# Antibody Fv substitutions against a Streptomyces DUF4440 domain-containing protein

Target sequence: MSQESEDVNAAIAGELRLMDPAVRASRSLAGALLDPEFVEVGASGRRWTYEEMLSALPGLDGGGADRPRHEPSDMAGEVLGPGLVHLTYETVLDGARARRSSLWRRRAGETAWRMYYHQATPVPAGAGSPDRTPPAPDGPA

Starting Fv, numbered sequentially within each chain: VH: EVQLQQSGAEVVRSGASVKLSCTASGFTLTGRIIHWVKQRPEKGLEWIGWITDEGKTNYVPKFQGKATMTADTSSNTAYLQLSSLTSEDTAVYYCNAADVLSPNAKQYWGQGTLVTVSA VL: DIVMTQSQKFMSTSVGDRVSITCKASQNSSLFLAWYQQKPGQSPKLMIYSISLRNTGVPDRFTGSGSGTDFTLTISNMQSEDLADYFCQQKSGNHITFGAGTKLELK

Modelled complex:
Amino acid sequence: MSQESEDVNAAIAGELRLMDPAVRASRSLAGALLDPEFVEVGASGRRWTYEEMLSALPGLDGGGADRPRHEPSDMAGEVLGPGLVHLTYETVLDGARARRSSLWRRRAGETAWRMYYHQATPVPAGAGSPDRTPPAPDGPA
Amino acid sequence: EVQLQQSGAEVVRSGASVKLSCTASGFTLTGRIIHWVKQRPEKGLEWIGWITDEGKTNYVPKFQGKATMTADTSSNTAYLQLSSLTSEDTAVYYCNAADVLSPNAKQYWGQGTLVTVSA
Amino acid sequence: DIVMTQSQKFMSTSVGDRVSITCKASQNSSLFLAWYQQKPGQSPKLMIYSISLRNTGVPDRFTGSGSGTDFTLTISNMQSEDLADYFCQQKSGNHITFGAGTKLELK
């Protein structure tokens, strides 16, 4: 297996671990999967830092007992450079669809992969339907 | 050597309580989630719940009030206490820890502890 | 909770056979679908995780497949040491659940 495939698989595994309720309930485990410089931009445009995210992830009672989990689909990864993987995927929860992007980083001299950045963009109803008429070319200048 | 070592078999009276232990060697419980699983002959595997190294727990409803999980990171040991024992509690009990930080999902299973509840 | 159904409790097989064990989930469970092997007197052994990824040391003859709610563990060229109970597990809900198991037996 190539190094790039191993790096992408490690990032995907980390992303999936952060979806696990038990991991999200553990500050130690969730903190180990986030880069100390972690930032997320939420659907509302709110920016979350490392400490803010760790405080928000677990909920005080272990992350919500019976709710359905995110259903990730179309997970894809690409190595953008040494120790840097970009993941993209989609989620649906209760009919709400979001397109998601994460950057995972392995710092020089370390073996651990950590999420450096995450952004979720909600998909409004109808936004995923392709326009059936291509835009007309711009007129000559 | 890397392993989870569970306490030895128990024979206990109906109505009593028992406390089982699960000790990690070659790795630490800090930063790990411990799962407990019950197995009776012909009943398969039943998940009891999980406990974090910070002491947060989640139980399947049928085990709330029956099982109490605790963890002591200073002794690298997780515990399962079973109370008000009945014949339905006669089973092998396993502890399990997953290594979250490795690129691959690596698991450690204890060898199991047989609890036999006598009348 | 997500119910995991293994419709066959027993399967008769011979050394060299291709064996397929099925598992059906009551809801989409592809995120954390795993397969375990258990021999008498032993703790469960993780064989396959994330539907199709082999755990370290698991022979190539073990393959996992499926999506959505339908999953299969296939053993090609079955060996005598493969005689065991096999069960699926999901972690997509807040509570982990297991299939009831399929026991492989010699014909």

All structures and binding effects were predicted from computer-generated interfaces; none was measured.

## Heavy G31→N and S102→A

Following heavy G31→N and S102→A, the complex showed essentially unchanged predicted binding. In CDR-H1, heavy N31 rested against target L29, which glycine had only grazed. In CDR-H3, heavy A102 kept the backbone hydrogen bond to target R17, so that bond apparently needed no serine hydroxyl. Neither substitution was retained.

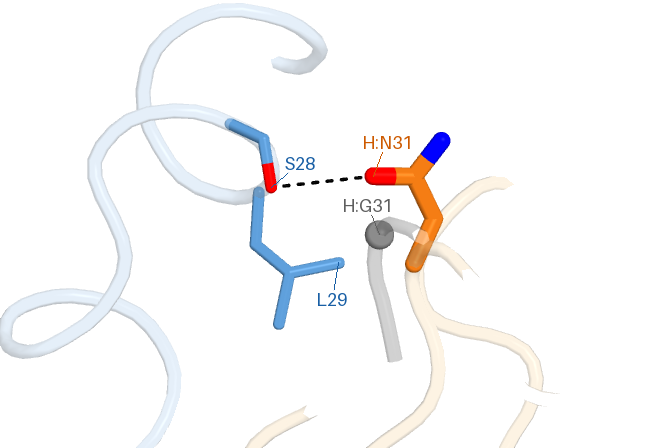
Heavy G31→N near target S28 and L29, with the old side chain gray, the new one orange and target residues blue. The close-ups each come from a single predicted structure, whose polar contacts are dashed; the discussion ignores those that don't recur across predictions.

## Heavy E54→M

Heavy E54→M was predicted to make the Fv bind worse and was discarded. The CDR-H2 glutamate had lain against target R27 and hydrogen-bonded to the backbone of target R27 and S28. Methionine, lacking a carboxylate to accept those bonds, merely brushed target S26.

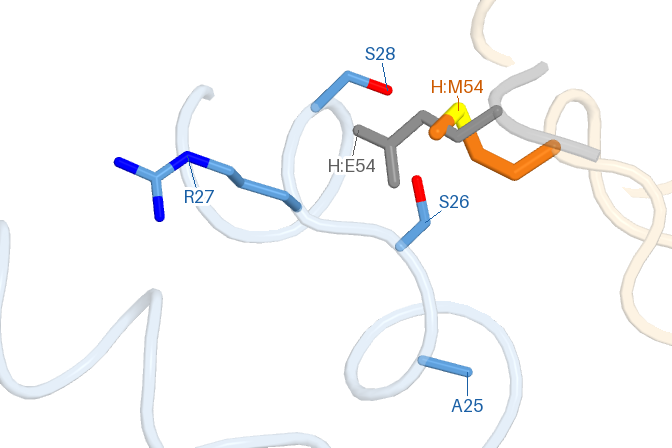
Heavy E54→M near target A25, S26, R27 and S28.

## Light F32→Y and G93→D

Light F32→Y with G93→D was probably neutral in the model. The CDR-L1 tyrosine preserved the packing against target L16 and added contact with target R69. The CDR-L3 aspartate, like glycine, only skimmed target R69 and formed no salt bridge. The parent sequence was kept.

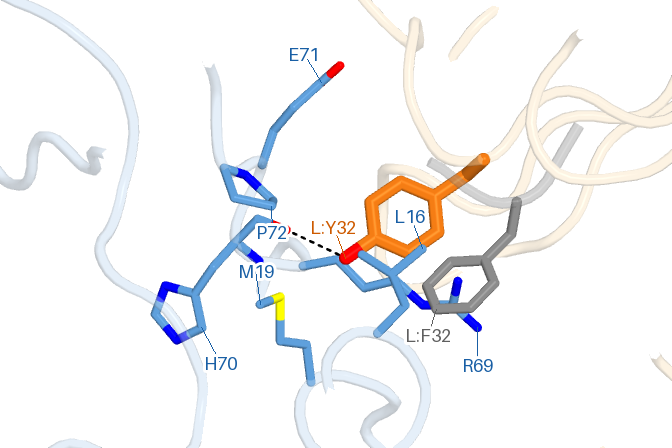
Light F32→Y near target L16, M19, R69 and P72.

## Heavy L101→P

Relative to the parent sequence, heavy L101→P was predicted to be detrimental and was dropped. Both residues contacted target A32, but the backbone hydrogen bond from light S92 to target R69 disappeared. Proline may have constrained CDR-H3 unfavorably, although the contacts did not establish this.

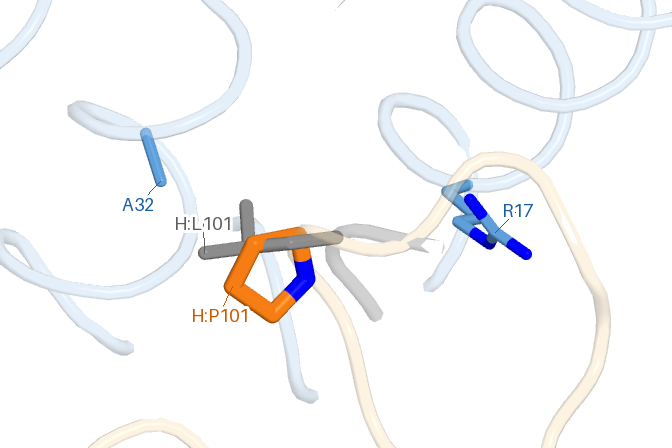
Heavy L101→P near target R17 and A32.

## Heavy I33→V

According to the prediction, heavy I33→V left the Fv about as good at holding the target. The shorter CDR-H1 side chain still reached target A22 and L29, suggesting that either branched hydrocarbon sufficed. The light S92 bond to target R69 was lost without evident cost. Isoleucine was kept.

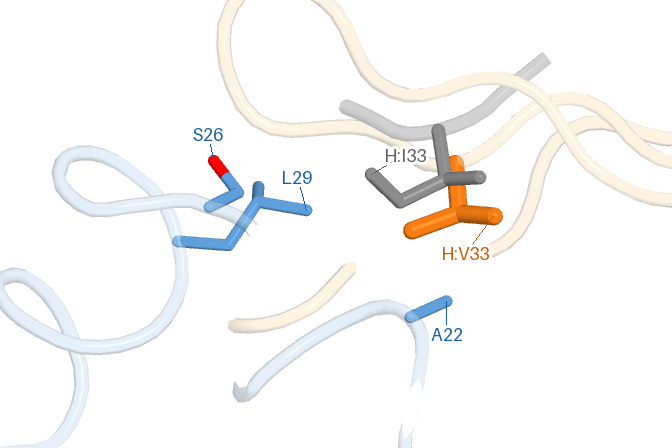
Heavy I33→V near target A22, S26 and L29.

## Heavy K56→W and light N28→R

Predicted affinity fell after heavy K56→W and light N28→R, and both were rejected. The CDR-H2 lysine had lightly touched target A25 and P58, and the CDR-L1 asparagine target E71. The variant could not be placed reliably, leaving the cause unresolved.

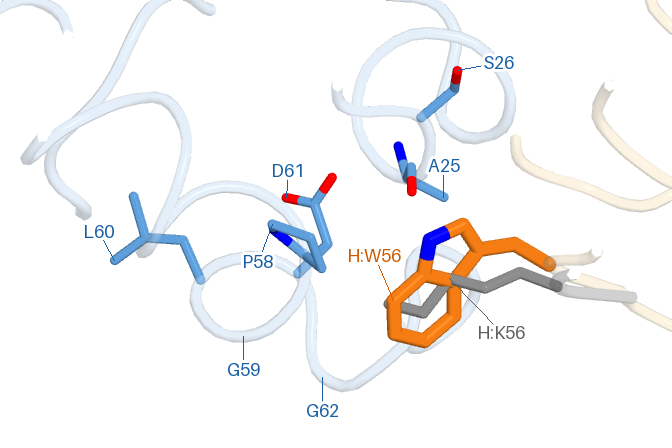
Heavy K56→W near target A25, S26 and P58 through G62.

## Light F32→L

Following light F32→L, modelled binding was about the same, and the parent sequence stood. Leucine maintained contact with target L16, which suggested that hydrophobic bulk mattered more than aromaticity. Light S30 gained contact with target P72, while light S92 lost its bond to target R69 and light N94 its packing against target A65.

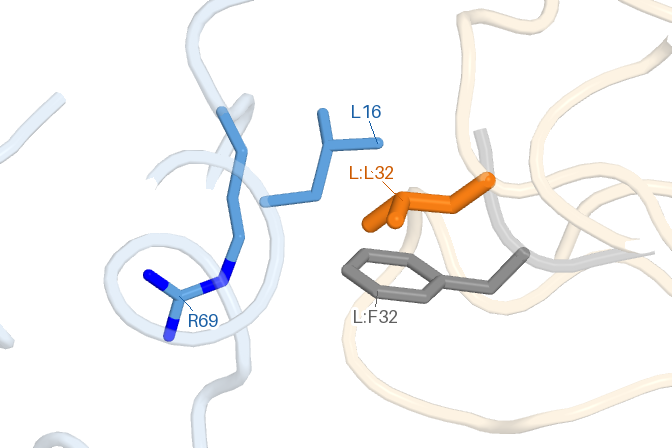
Light F32→L near target L16 and R69.

## Heavy T52→I

Heavy T52→I was predicted to make the Fv bind better and entered the parent sequence. The CDR-H2 threonine had contacted target S26; isoleucine covered target A25 as well. The added nonpolar surface plausibly outweighed losing the light S92 bond to target R69 and the light N94 contact with target A65.

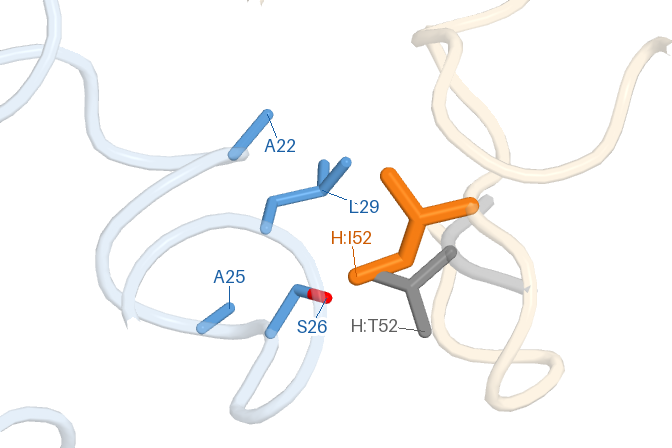
Heavy T52→I near target A22, A25, S26 and L29.

## Heavy I52→Y

Heavy I52→Y produced a large predicted impairment. Isoleucine had fitted against target A25 and S26, whereas the tyrosine design had no dependable binding orientation. The ring was possibly too large for this site, and isoleucine remained.

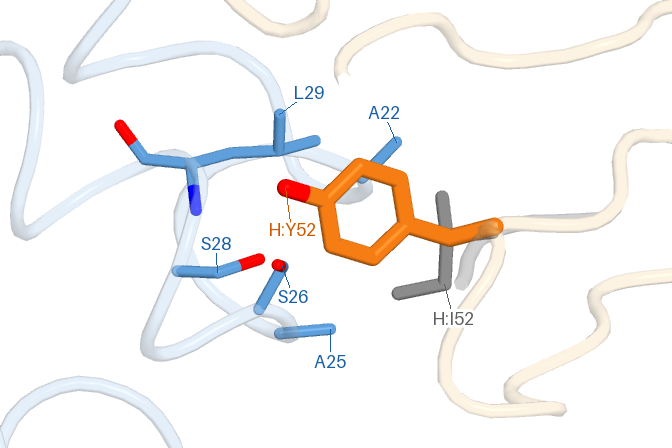
Heavy I52→Y laid onto the earlier design's pose, near target A22, A25, S26 and L29.

## Heavy D99→N and P103→G

Heavy D99→N with P103→G was predicted to be strongly detrimental, and neither was kept. Heavy N99 gained a backbone hydrogen bond to target R17, but heavy S102 lost its own, and heavy G103 gave up proline's faint contacts with target A10, A13 and R17. Heavy E54 lost its bond to target R27, while light N94 regained target A65. A looser CDR-H3 or the removal of negative charge near the arginine could have been responsible.

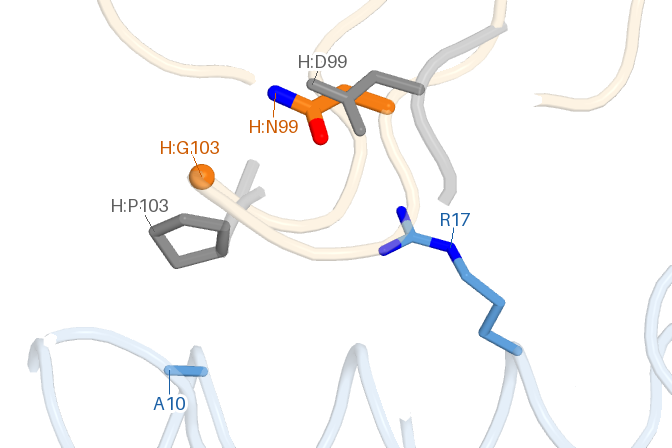
Heavy D99→N and P103→G near target A10 and R17.

## Heavy L101→S

According to the prediction, heavy L101→S made the Fv better at holding the target, and it was adopted. Leucine's packing against target A32 gave way to glancing contacts with target R17, A32 and A112, which did not explain the gain. Given the earlier proline result, this CDR-H3 position may have preferred a small, polar, unconstrained residue.

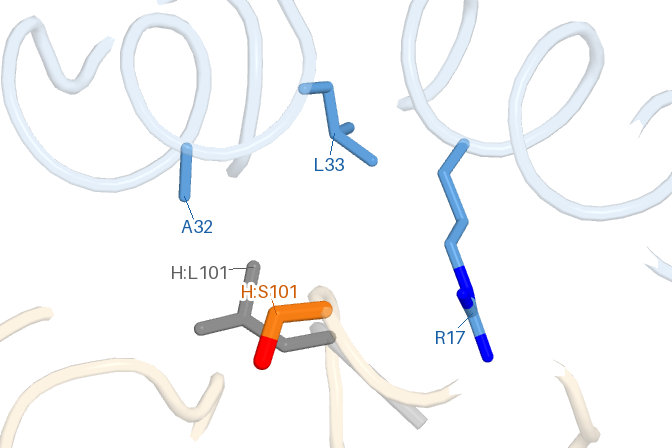
Heavy L101→S near target R17, A32 and L33.

## Light S92→V

Predicted affinity was little changed after light S92→V, which was not retained. Neither serine nor valine engaged the target consistently from this CDR-L3 position. A heavy E54 hydrogen bond to target S26 was lost with no apparent penalty.

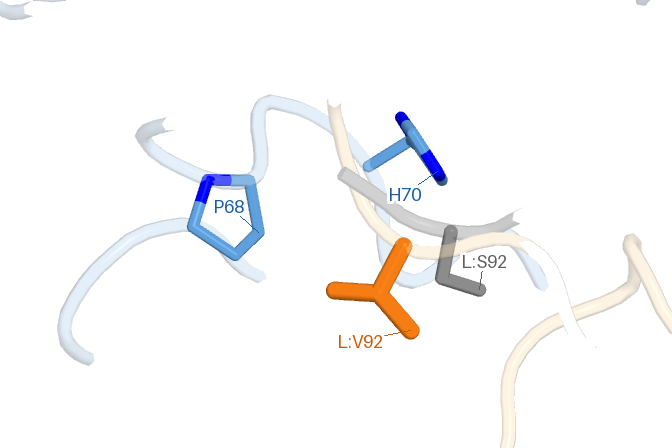
Light S92→V near target P68 and H70.

## Heavy E54→D and V100→Q

Following heavy E54→D and V100→Q, predicted binding was severely impaired, and both were discarded. The shorter aspartate lost glutamate's hydrogen bonds to target S26 and S28 and only grazed target A25. In CDR-H3, glutamine contacted target R17, V23 and L29 but lacked valine's contact with target L33 and backbone bond to target R17. Heavy N104 also lost its bond to that arginine, and heavy I33 replaced heavy I52 against target L29. Either substitution could have contributed.

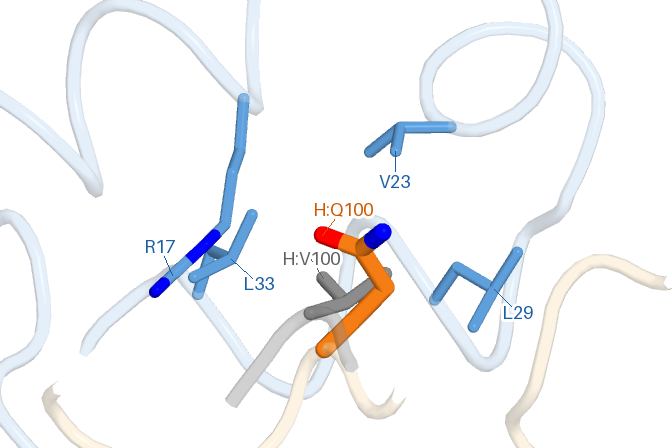
Heavy V100→Q near target R17, V23, L29 and L33.

## Heavy N58→Y and light L53→V

Heavy N58→Y with light L53→V was predicted to make the Fv bind better, and both joined the parent sequence. Heavy position 58, in CDR-H2, had no persistent target contact before or after. In CDR-L2, valine settled against target N9, where leucine had only skimmed target N9 and I12. That closer fit may have helped, but neither substitution was tested alone.

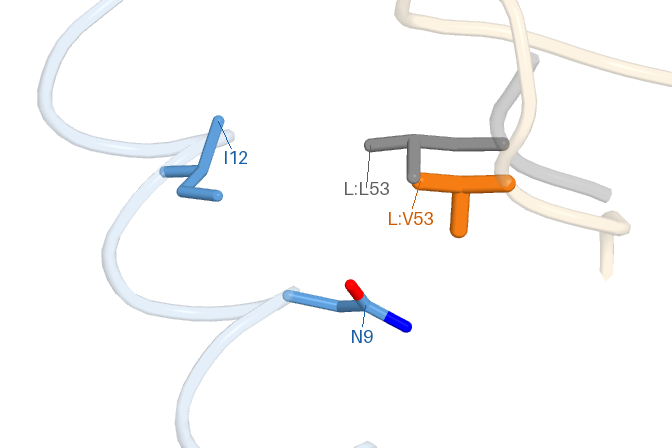
Light L53→V near target N9 and I12.

## Heavy I52→Y and light R54→I

Heavy I52→Y with light R54→I caused a large predicted impairment and was rejected. Heavy I52 had been nestled among target A22, A25, S26 and L29, while light R54 in CDR-L2 had just reached target M1. No trustworthy pose emerged. The tyrosine had been similarly damaging alone, so it probably sufficed to explain the result.

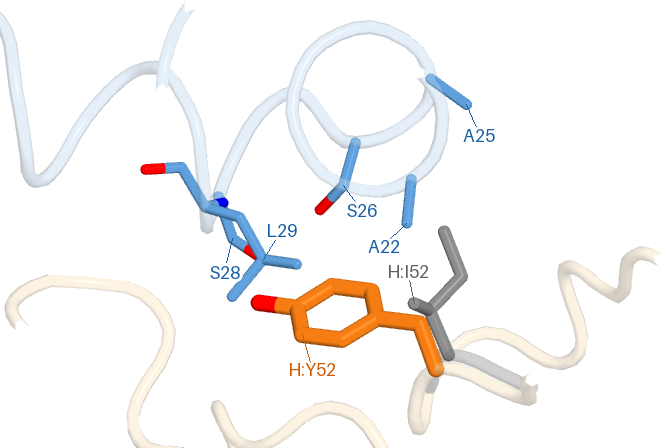
Heavy I52→Y laid onto the earlier design's pose, near target A22, A25, S26 and L29.

## Light N28→Q

Light N28→Q was likely neutral for modelled binding and was not kept. Neither amide made lasting contact with the target, consistent with a peripheral CDR-L1 position.

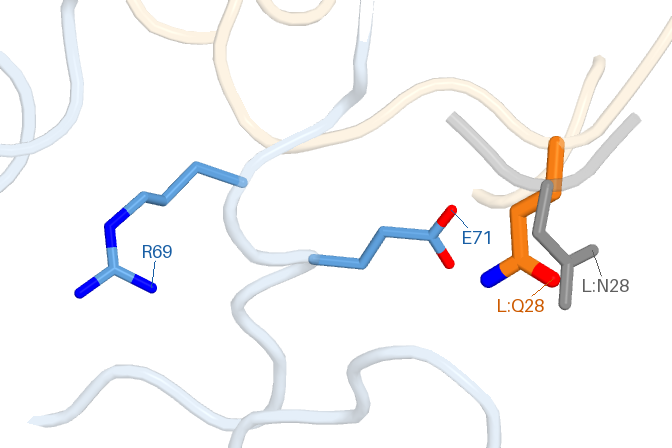
Light N28→Q near target R69 and E71.

## Heavy V100→E and S102→Y

According to the prediction, heavy V100→E with S102→Y made the Fv much worse at holding the target, and the parent sequence stood. Glutamate formed a salt bridge with target R17 and kept contact with target L29 but lost target V23 and L33; tyrosine leaned against target A13. Heavy positions 100, 102 and 104 all lost their backbone bonds to target R17. The salt bridge apparently could not replace those bonds and the nonpolar packing.

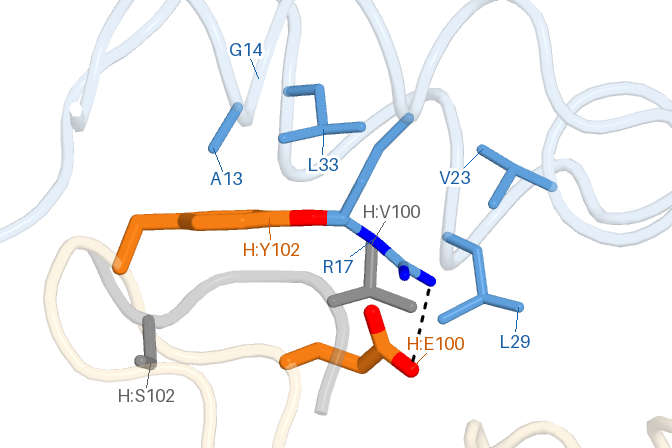
Heavy V100→E and S102→Y near target A13, R17, V23, L29 and L33.

## Resulting design and target preferences

The best design carried heavy T52→I, N58→Y and L101→S with light L53→V. It had a confidently modelled interface and was predicted to bind far better than the starting Fv.

Final sequence: VH: EVQLQQSGAEVVRSGASVKLSCTASGFTLTGRIIHWVKQRPEKGLEWIGWIIDEGKTYYVPKFQGKATMTADTSSNTAYLQLSSLTSEDTAVYYCNAADVSSPNAKQYWGQGTLVTVSA VL: DIVMTQSQKFMSTSVGDRVSITCKASQNSSLFLAWYQQKPGQSPKLMIYSISVRNTGVPDRFTGSGSGTDFTLTISNMQSEDLADYFCQQKSGNHITFGAGTKLELK

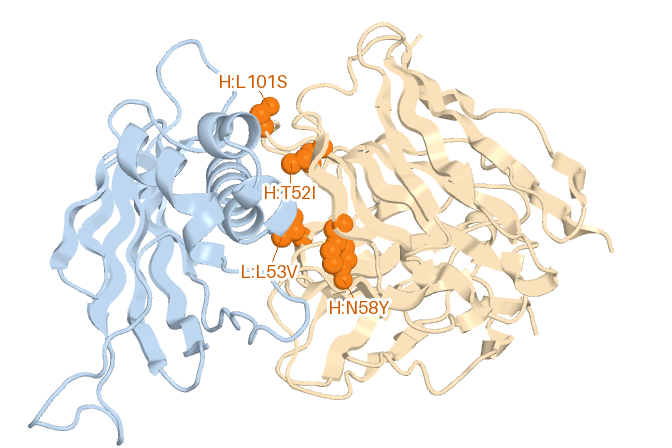
The final complex, with the target pale blue, the binder pale orange and side chains differing from the start as orange spheres.

The predictions favored a CDR-H3 that bound target R17 through the backbone of heavy V100, S102 and N104, with nonpolar heavy V100 against target V23, L29 and L33. Serine was preferred at heavy 101, and heavy 102 tolerated alanine in a paired design. Medium-sized, branched hydrophobic residues suited heavy 33 and 52, which joined heavy W50 around target A22. Heavy K56 hydrogen-bonded to the backbone of target A25. Glutamate remained the preferred residue at heavy 54, although its bonds were not among the final contacts.

On the light chain, the models placed hydrophobic L31 and F32 over target L16, with leucine also accepted at light 32. Light K91 formed a salt bridge with target D20, and light V53 met target N9. The bond between light S92 and target R69 came and went and appeared dispensable.

The predictions disfavored tyrosine at heavy 52, methionine at heavy 54 and proline at heavy 101. Polar or charged replacements for heavy V100, tested only in pairs, also fared badly, as did every design that lost backbone bonds between CDR-H3 and target R17.